# Tuning an antibody against bacterial translation initiation factor IF-1

The target, IF-1: MSKKDVIRARGEVTEVLPDSMYRVKLDNDHDALCVASGRMRKNFIRVVVGDRVVVEFSPYDLTRGRIVYRET

The starting antibody Fv, with its heavy (H:) and light (L:) chains each numbered sequentially: VH: QVQLQQSGPRLVRPSQTLSLTCAISGDSDSDTINWDSWIRQSPSRGLEWLGRTIVRSRRYDDYAVSVKSRITVNPDTSRNQFTLQLNSVTPEDTALYYCARISITSSSFIPAFQYWGQGTLVTVSS VL: QSALTQPASVSGSPGQSITISCTGTSSNIGGNLFVSWYQQHPDKAPKVLLYEVSKRPSGVSSRFSGSKSGNTASLTISGLQAEDQADYHCSSYDSSGLDVFGGGTKLTVL

Backbone model:
């Protein structure tokens, strides 16, 4: 997947779910079901309710987002 | 404002190829993902999604199982158009054909067919 | 035969509320966020009423609401008006990445 193909959006984590899943309310009003990126897990970046995050979506599957960055 | 304008023949003979064109005006910027689809409607089957094309740095296509062996949805970005090609038609392919678009941006995430062409009634008969 | 099952027709009087059901399986309605509803007047293209089960695009009246329970999605129209007489279609983006539609429901306002 080319980085140029993805949609990036910012939002706030609203729920931490089982199996390393999260709900994120995006600034575009979409309620996204997300997973943390492999890089975030490898670097031990914890994601909790209230965190501001950047989420990416592939152009062919909009049902699942990937949290790629936690903003400070 | 995005508008979809359809063109193509209204009568096609059995075994021939049905070709329709959807021209798009008021098109989107580079950060918009467009899912461009063909949907048909008949009294016996209602609305039936046929397939889509998605064009970014590469092309992604999906087709309904019922027509997958006979259908192609082709983008033509230079003319801001996309086409339906349905091979080997039978009278069961008689329907009102629509083109439709889903558009997604970072600021507007509405995964539903907001934009529709005017419809083209295609009759398949000898 | 449609992938999603809707009643063929429903009716109601002005001012009443009516509900139109859309039943599928766990692979299309039951597990999916992307359930949509469309209104279609005669000789017109469909117009989106709801997306993501219950969300309204700008310009759609709050009289239209949506919900989902198990494998059944529902469209509710409150305060029924004459102009609501139309065909209504549900759709879903299924687990295989394909769009599917219901058979449609004709709403008559008495």

All structures and outcomes here come from computation rather than measurement.

## Design 1

H:arginine 58 to methionine and H:serine 107 to glycine are predicted to make the antibody bind far less avidly. Originally, H:Arg58 only grazes target Met1 and Asp5, and H:Ser107 grazes target Asn28. The mutant cannot be placed reliably on the target, so contacts cannot explain the drop or single out either mutation. The starting antibody remains the current lead.

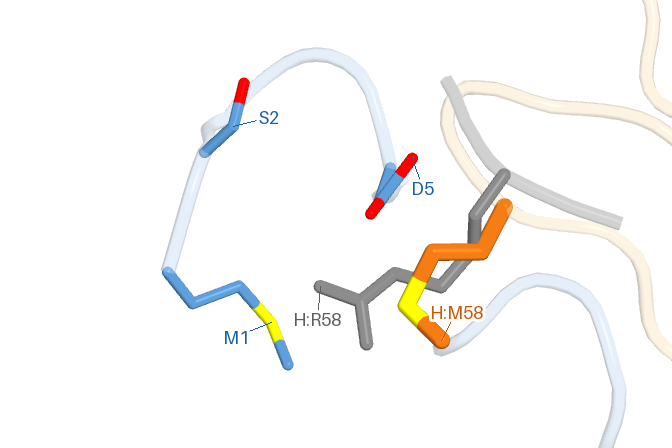
H:arginine 58 to methionine near target Met1, Ser2 and Asp5, with the old side chain gray, the new one orange and target residues blue. Here and below, any dashes link polar atoms that lie close in one sampled model; the description keeps to bonds found in a majority of the models.

## Design 2

After H:proline 111 to phenylalanine, predicted binding is worse than the current lead's. The proline has no consistent contact, whereas the new ring rests against target Leu62 and Thr63. However, H:Ile104 loses target Ile7, H:Phe109 loses target Phe57, and L:Phe34 loses target Leu62. In this setting the ring seems to disturb more packing than it adds, and it is dropped.

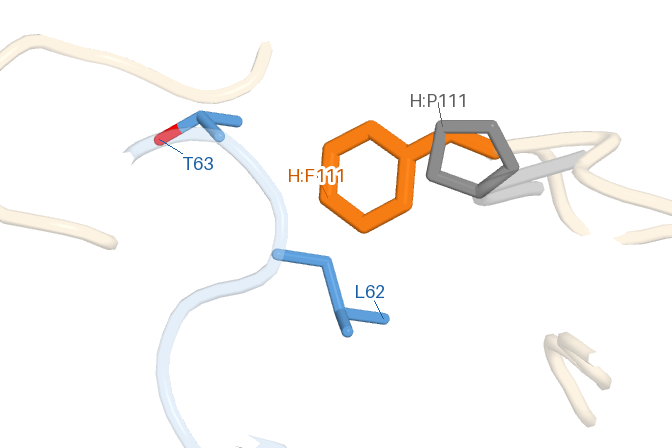
H:proline 111 to phenylalanine, with target Leu62 and Thr63.

## Design 3

With H:tyrosine 60 to arginine and H:threonine 105 to serine, the modelled interaction is favoured. H:Tyr60 hydrogen-bonds to target Asp5 and lies against Pro59 and Tyr60. The arginine concentrates on target Tyr60, touching it and bonding to its backbone. Meanwhile H:Arg56 gains a salt bridge to target Asp5, perhaps because the departing tyrosine frees that carboxylate. H:Ser105, like the threonine, only brushes target Ile7 and Asn28. Neither mutation is tested alone, and both enter the current lead.

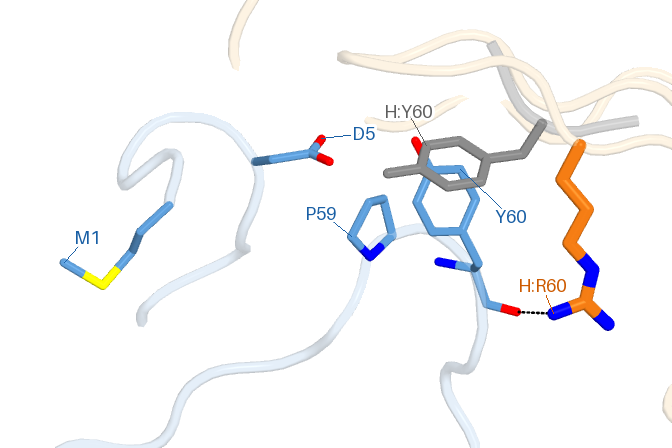
H:tyrosine 60 to arginine, with target Asp5, Pro59 and Tyr60.

## Design 4

H:proline 111 to phenylalanine, made on this new background, gives a better predicted binder than the current lead. Where proline offers no steady contact, the ring meets target Leu62, and L:Glu52 gains a hydrogen bond to the backbone of target Asp31. This time the neighbouring packing survives. The mutations from design 3 apparently let the interface accommodate the ring, which is carried forward.

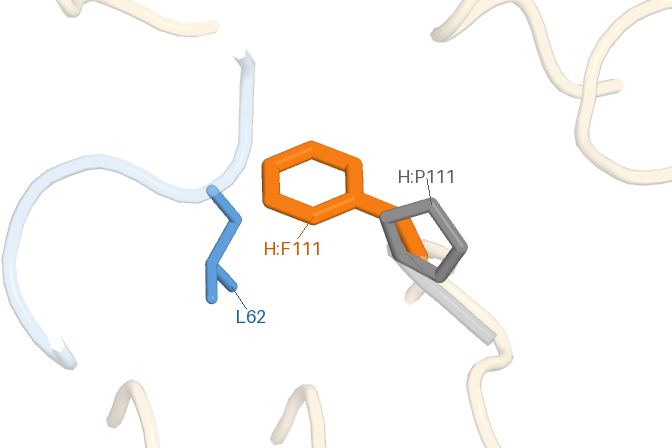
H:proline 111 to phenylalanine, with target Leu62.

## Design 5

With L:phenylalanine 34 to tyrosine, the antibody is expected to bind less avidly. The phenylalanine nestles against target His30, Leu62 and Thr63. Tyrosine adds hydrogen bonds to target His30 and the Leu62 backbone but stops packing against that leucine. Burying a hydroxyl means stripping away its water, and the new bonds may not repay both that cost and the lost hydrophobic contact. L:Phe34 stays.

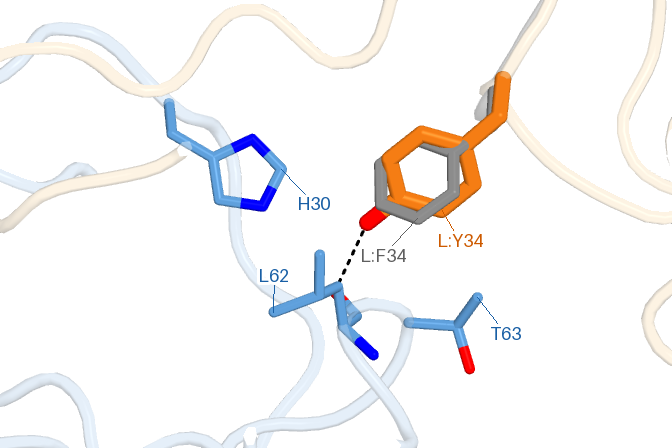
L:phenylalanine 34 to tyrosine, with target His30, Leu62 and Thr63.

## Design 6

After H:serine 107 to alanine and L:leucine 33 to asparagine, computed binding is better than the current lead's. H:Ala107 skims target Asn28 just as the serine does. L:Leu33 brushes target Arg23 and Asp31, while the asparagine has no lasting contact. These marginal contacts do not explain the gain or show which mutation supplies it. Both join the current lead.

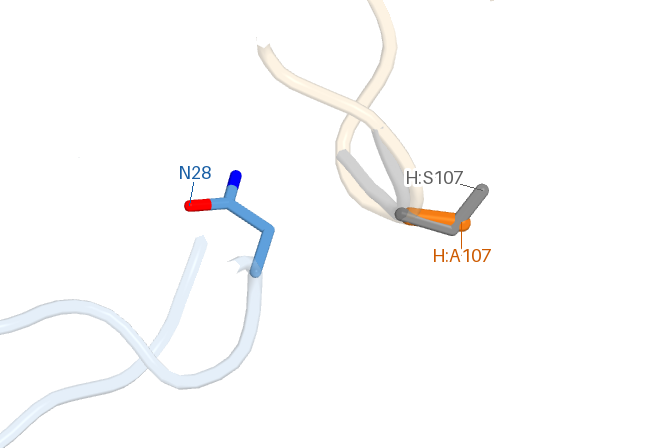
H:serine 107 to alanine, with target Asn28.

## Design 7

Under H:arginine 58 to valine and L:glutamate 52 to phenylalanine, the predicted interaction is disfavoured. H:Val58 keeps the arginine's packing and backbone hydrogen bond with target Tyr60. L:Phe52 lies against target His30 and Asp31, but its ring cannot reproduce the glutamate's hydrogen bonds to His30 and the Asp31 backbone. That loss is a plausible cause, though the mutations are not separated. Neither is kept.

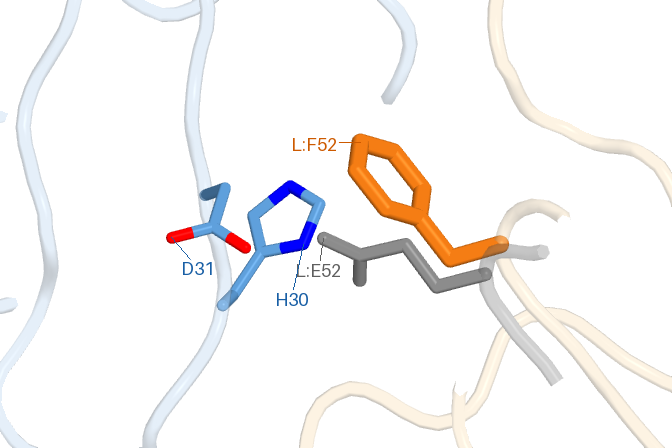
L:glutamate 52 to phenylalanine, with target His30 and Asp31.

## Design 8

H:arginine 60 to lysine with H:serine 108 to arginine gives about as good a predicted binder as the current lead. The lysine still leans on target Tyr60 but lacks the bond to its backbone. A new bond from the H:Ser57 backbone to the same tyrosine may compensate. H:Arg108, like the serine, hardly reaches target Asn28. The current lead is unchanged.

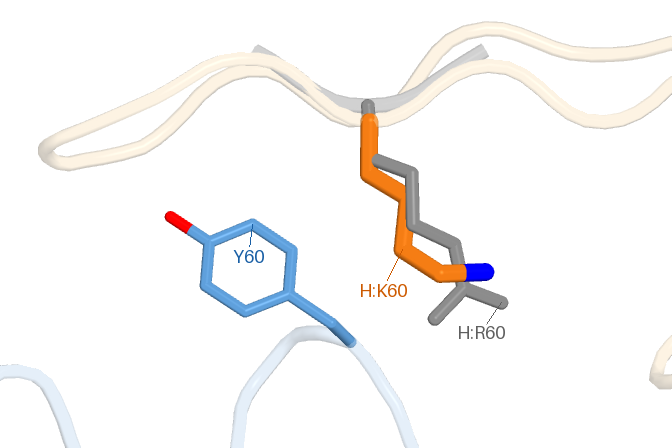
H:arginine 60 to lysine, with target Tyr60.

## Design 9

With H:arginine 56 to tryptophan and H:serine 105 to leucine, the antibody is predicted to bind less avidly. Tryptophan still covers target Pro59 and Tyr60 and reaches Lys3 and the Lys4 backbone, but it forfeits the Asp5 salt bridge. Nearby, H:Ser57 gains bonds to target Tyr60 while losing its backbone bond to Asp5, and H:Arg60 loses its bond to target Tyr60. H:Leu105 gives up the serine's faint contacts. The disrupted polar network may be the cost, although either mutation could contribute. Both are discarded.

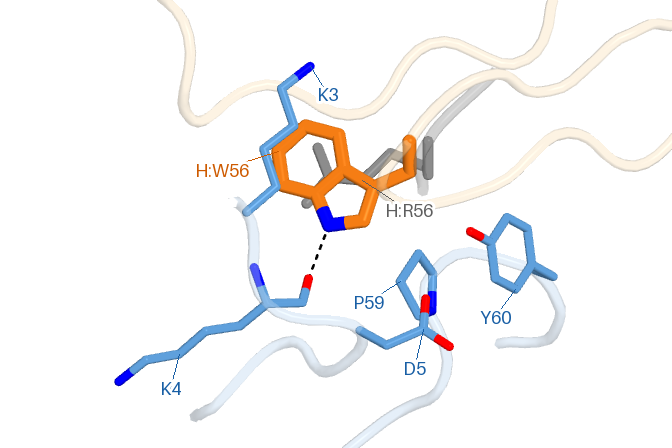
H:arginine 56 to tryptophan, with target Lys3, Lys4, Asp5, Pro59 and Tyr60.

## Design 10

After H:isoleucine 54 to valine and L:phenylalanine 34 to arginine, modelled binding is far worse than the current lead's. H:Val54 preserves the contact with target Tyr60. L:Arg34 still touches target Leu62 and Thr63 and bonds to the Leu62 backbone, but it lets go of His30. Elsewhere, the H:Arg56 salt bridge and the H:Arg60 hydrogen bond disappear, and H:Phe109 shifts from target Leu62 toward Ile7 and Leu26. A charge beside a hydrophobic patch may unsettle the whole site, but the valine's share is unknown. Neither is retained.

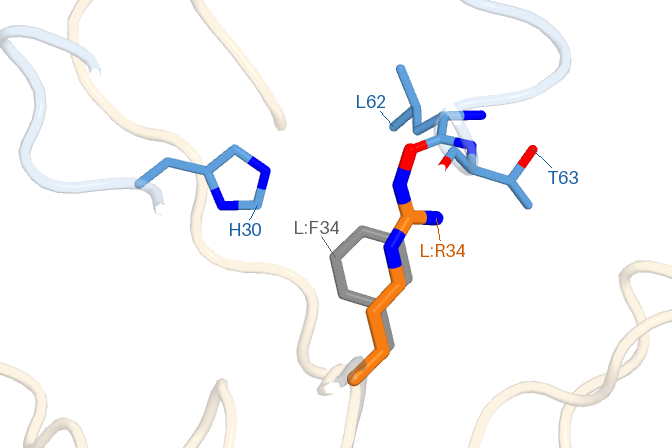
L:phenylalanine 34 to arginine, with target His30, Leu62 and Thr63.

## Design 11

Under L:glutamate 52 to lysine, the computed interaction is strongly disfavoured. The glutamate sits close to negatively charged target Asp31, so reversing its charge looks attractive, and lysine even keeps the bonds to target His30 and the Asp31 backbone. Yet L:Lys55 loses its salt bridge to that aspartate. A second positive charge may push L:Lys55 out of position. The glutamate stays.

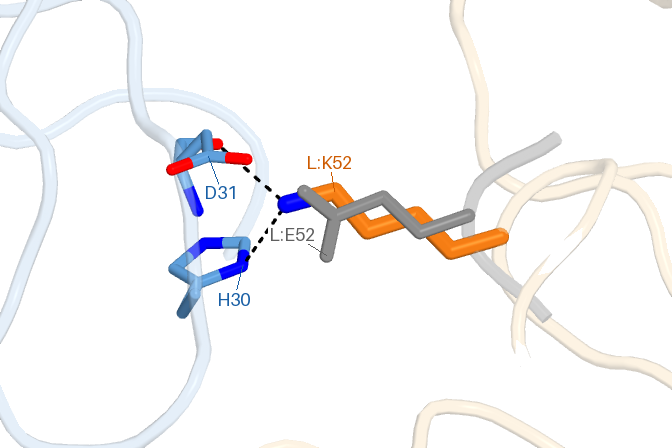
L:glutamate 52 to lysine, with target His30 and Asp31.

## Design 12

L:phenylalanine 34 to threonine with L:glutamate 52 to serine gives a far worse predicted binder than the current lead. The ring's broad packing shrinks to a glancing touch on target Thr63. The glutamate's hydrogen bonds vanish, leaving the serine just within reach of target His30. Both replacements seem too short, and extra heavy-chain contacts with target Asp5, Leu26 and Asp61 do not make up the difference. The pair is dropped.

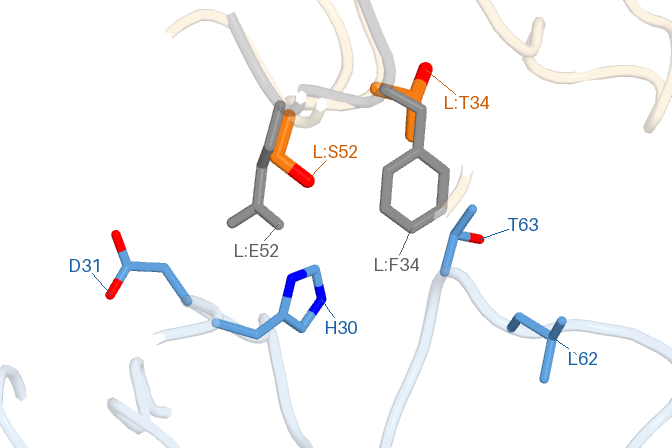
L:phenylalanine 34 to threonine and L:glutamate 52 to serine, with target His30, Asp31, Leu62 and Thr63.

## Design 13

With H:phenylalanine 109 to asparagine, the antibody is expected to bind far less avidly. This CDR-H3 ring spans target Asn28, His30, Phe57 and Leu62. The mutant yields no trustworthy structure of the complex, so its contacts are unknown, but a small polar amide probably cannot replace such a broad hydrophobic anchor. H:Phe109 remains.

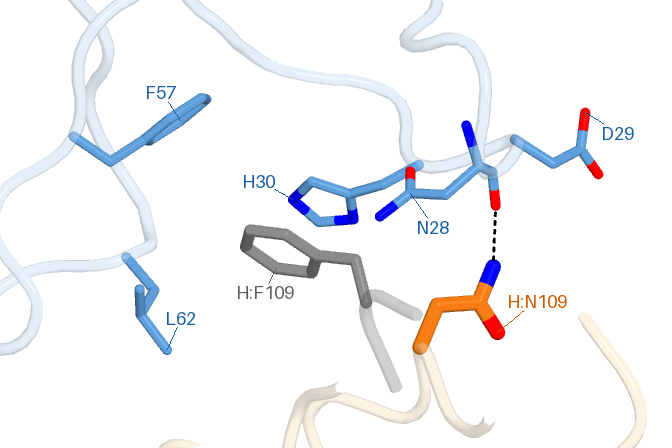
H:phenylalanine 109 to asparagine, with target Asn28, His30, Phe57 and Leu62.

## Design 14

After H:serine 57 to arginine, predicted binding is on par with the current lead's. The hydroxyl's bond to target Asp5 goes, but the backbone bond and packing persist, and the arginine also reaches target Lys4. The position may tolerate the swap because part of its grip comes from the main chain. The current lead keeps serine.

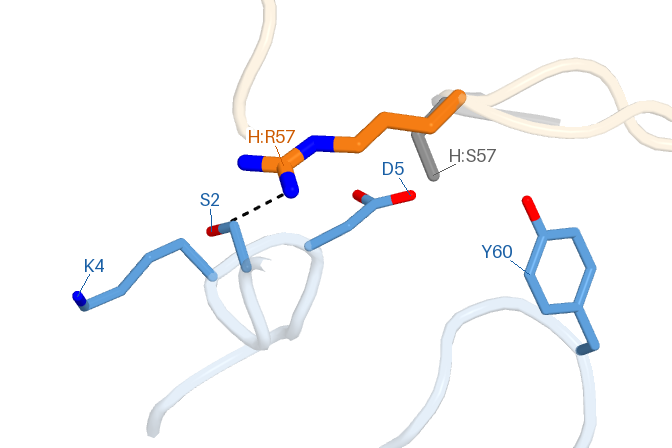
H:serine 57 to arginine, with target Ser2, Lys4, Asp5 and Tyr60.

## Design 15

Under H:serine 57 to arginine and L:phenylalanine 34 to glutamine, the modelled interaction is disfavoured. H:Arg57 again holds target Asp5 through its main chain, and here it also bonds to the backbone of target Lys3. L:Gln34 loses target Leu62 and only grazes His30 and Thr63. Since the arginine alone makes little difference, glutamine is the likelier cause. Neither is adopted.

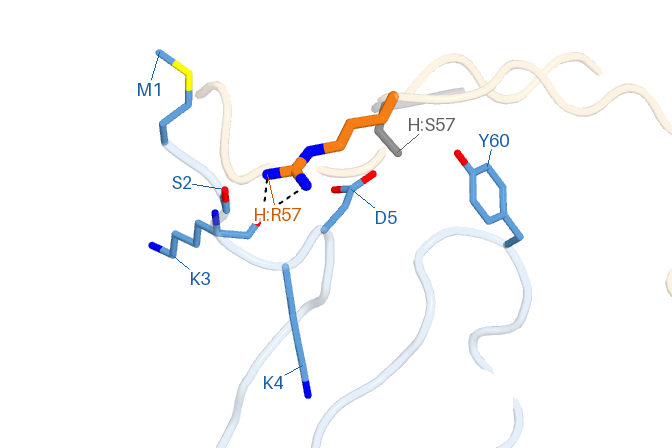
H:serine 57 to arginine, with target Lys3, Lys4, Asp5 and Tyr60.

## Design 16

L:phenylalanine 34 to glutamine alone gives a worse predicted binder than the current lead. Packing across target His30, Leu62 and Thr63 again fades to light touches on His30 and Thr63. This mutation is therefore enough to cause a drop, probably because a flexible polar chain cannot supply the ring's flat surface. L:Phe34 stays.

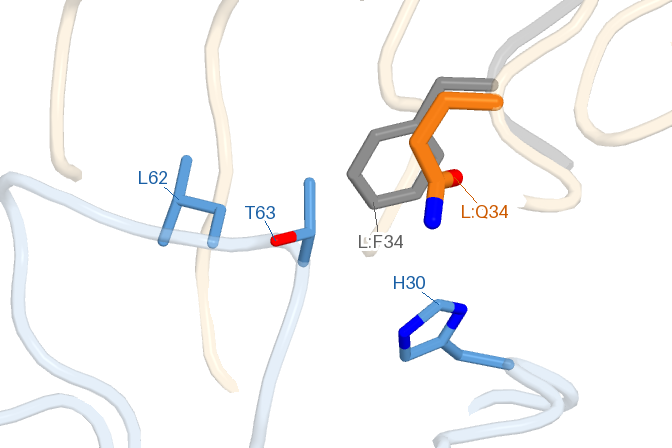
L:phenylalanine 34 to glutamine, with target His30, Leu62 and Thr63.

## What IF-1 wants from a binder

The best overall is design 6, which is predicted to bind far better than the starting antibody and has a confidently modelled interface. It carries H:tyrosine 60 to arginine, H:threonine 105 to serine, H:serine 107 to alanine, H:proline 111 to phenylalanine and L:leucine 33 to asparagine.

Its sequence: VH: QVQLQQSGPRLVRPSQTLSLTCAISGDSDSDTINWDSWIRQSPSRGLEWLGRTIVRSRRRDDYAVSVKSRITVNPDTSRNQFTLQLNSVTPEDTALYYCARISISSASFIFAFQYWGQGTLVTVSS VL: QSALTQPASVSGSPGQSITISCTGTSSNIGGNNFVSWYQQHPDKAPKVLLYEVSKRPSGVSSRFSGSKSGNTASLTISGLQAEDQADYHCSSYDSSGLDVFGGGTKLTVL

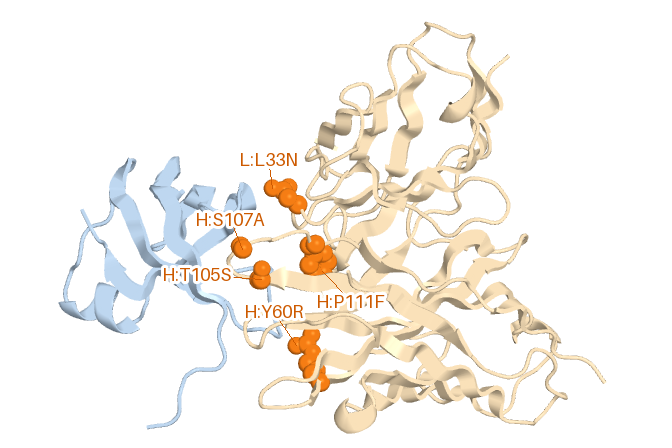
The final complex, with the target pale blue, the antibody pale orange and the mutated side chains as orange spheres.

The predictions favour hydrophobic rings around target His30, Phe57 and Leu62. H:Phe109 and L:Phe34 fare better than every replacement tried, with even tyrosine falling short of L:Phe34. H:Phe111 helps in the background where the surrounding packing survives.

Around target Asp5, Pro59 and Tyr60, they favour a polar CDR-H2, with H:Arg56 supplying a salt bridge and H:Arg60 lying against the tyrosine. H:Lys60 and H:Arg57 appear tolerated. H:Ile33, H:Trp35 and H:Ile104 add packing nearby but are untested.

At target His30 and Asp31, they favour hydrogen-bonding L:Glu52 beside salt-bridging L:Lys55. The changes to avoid are polar substitutes for the central rings, a positive charge in place of L:Glu52 and, more tentatively, bulky aromatics in place of L:Glu52 or H:Arg56.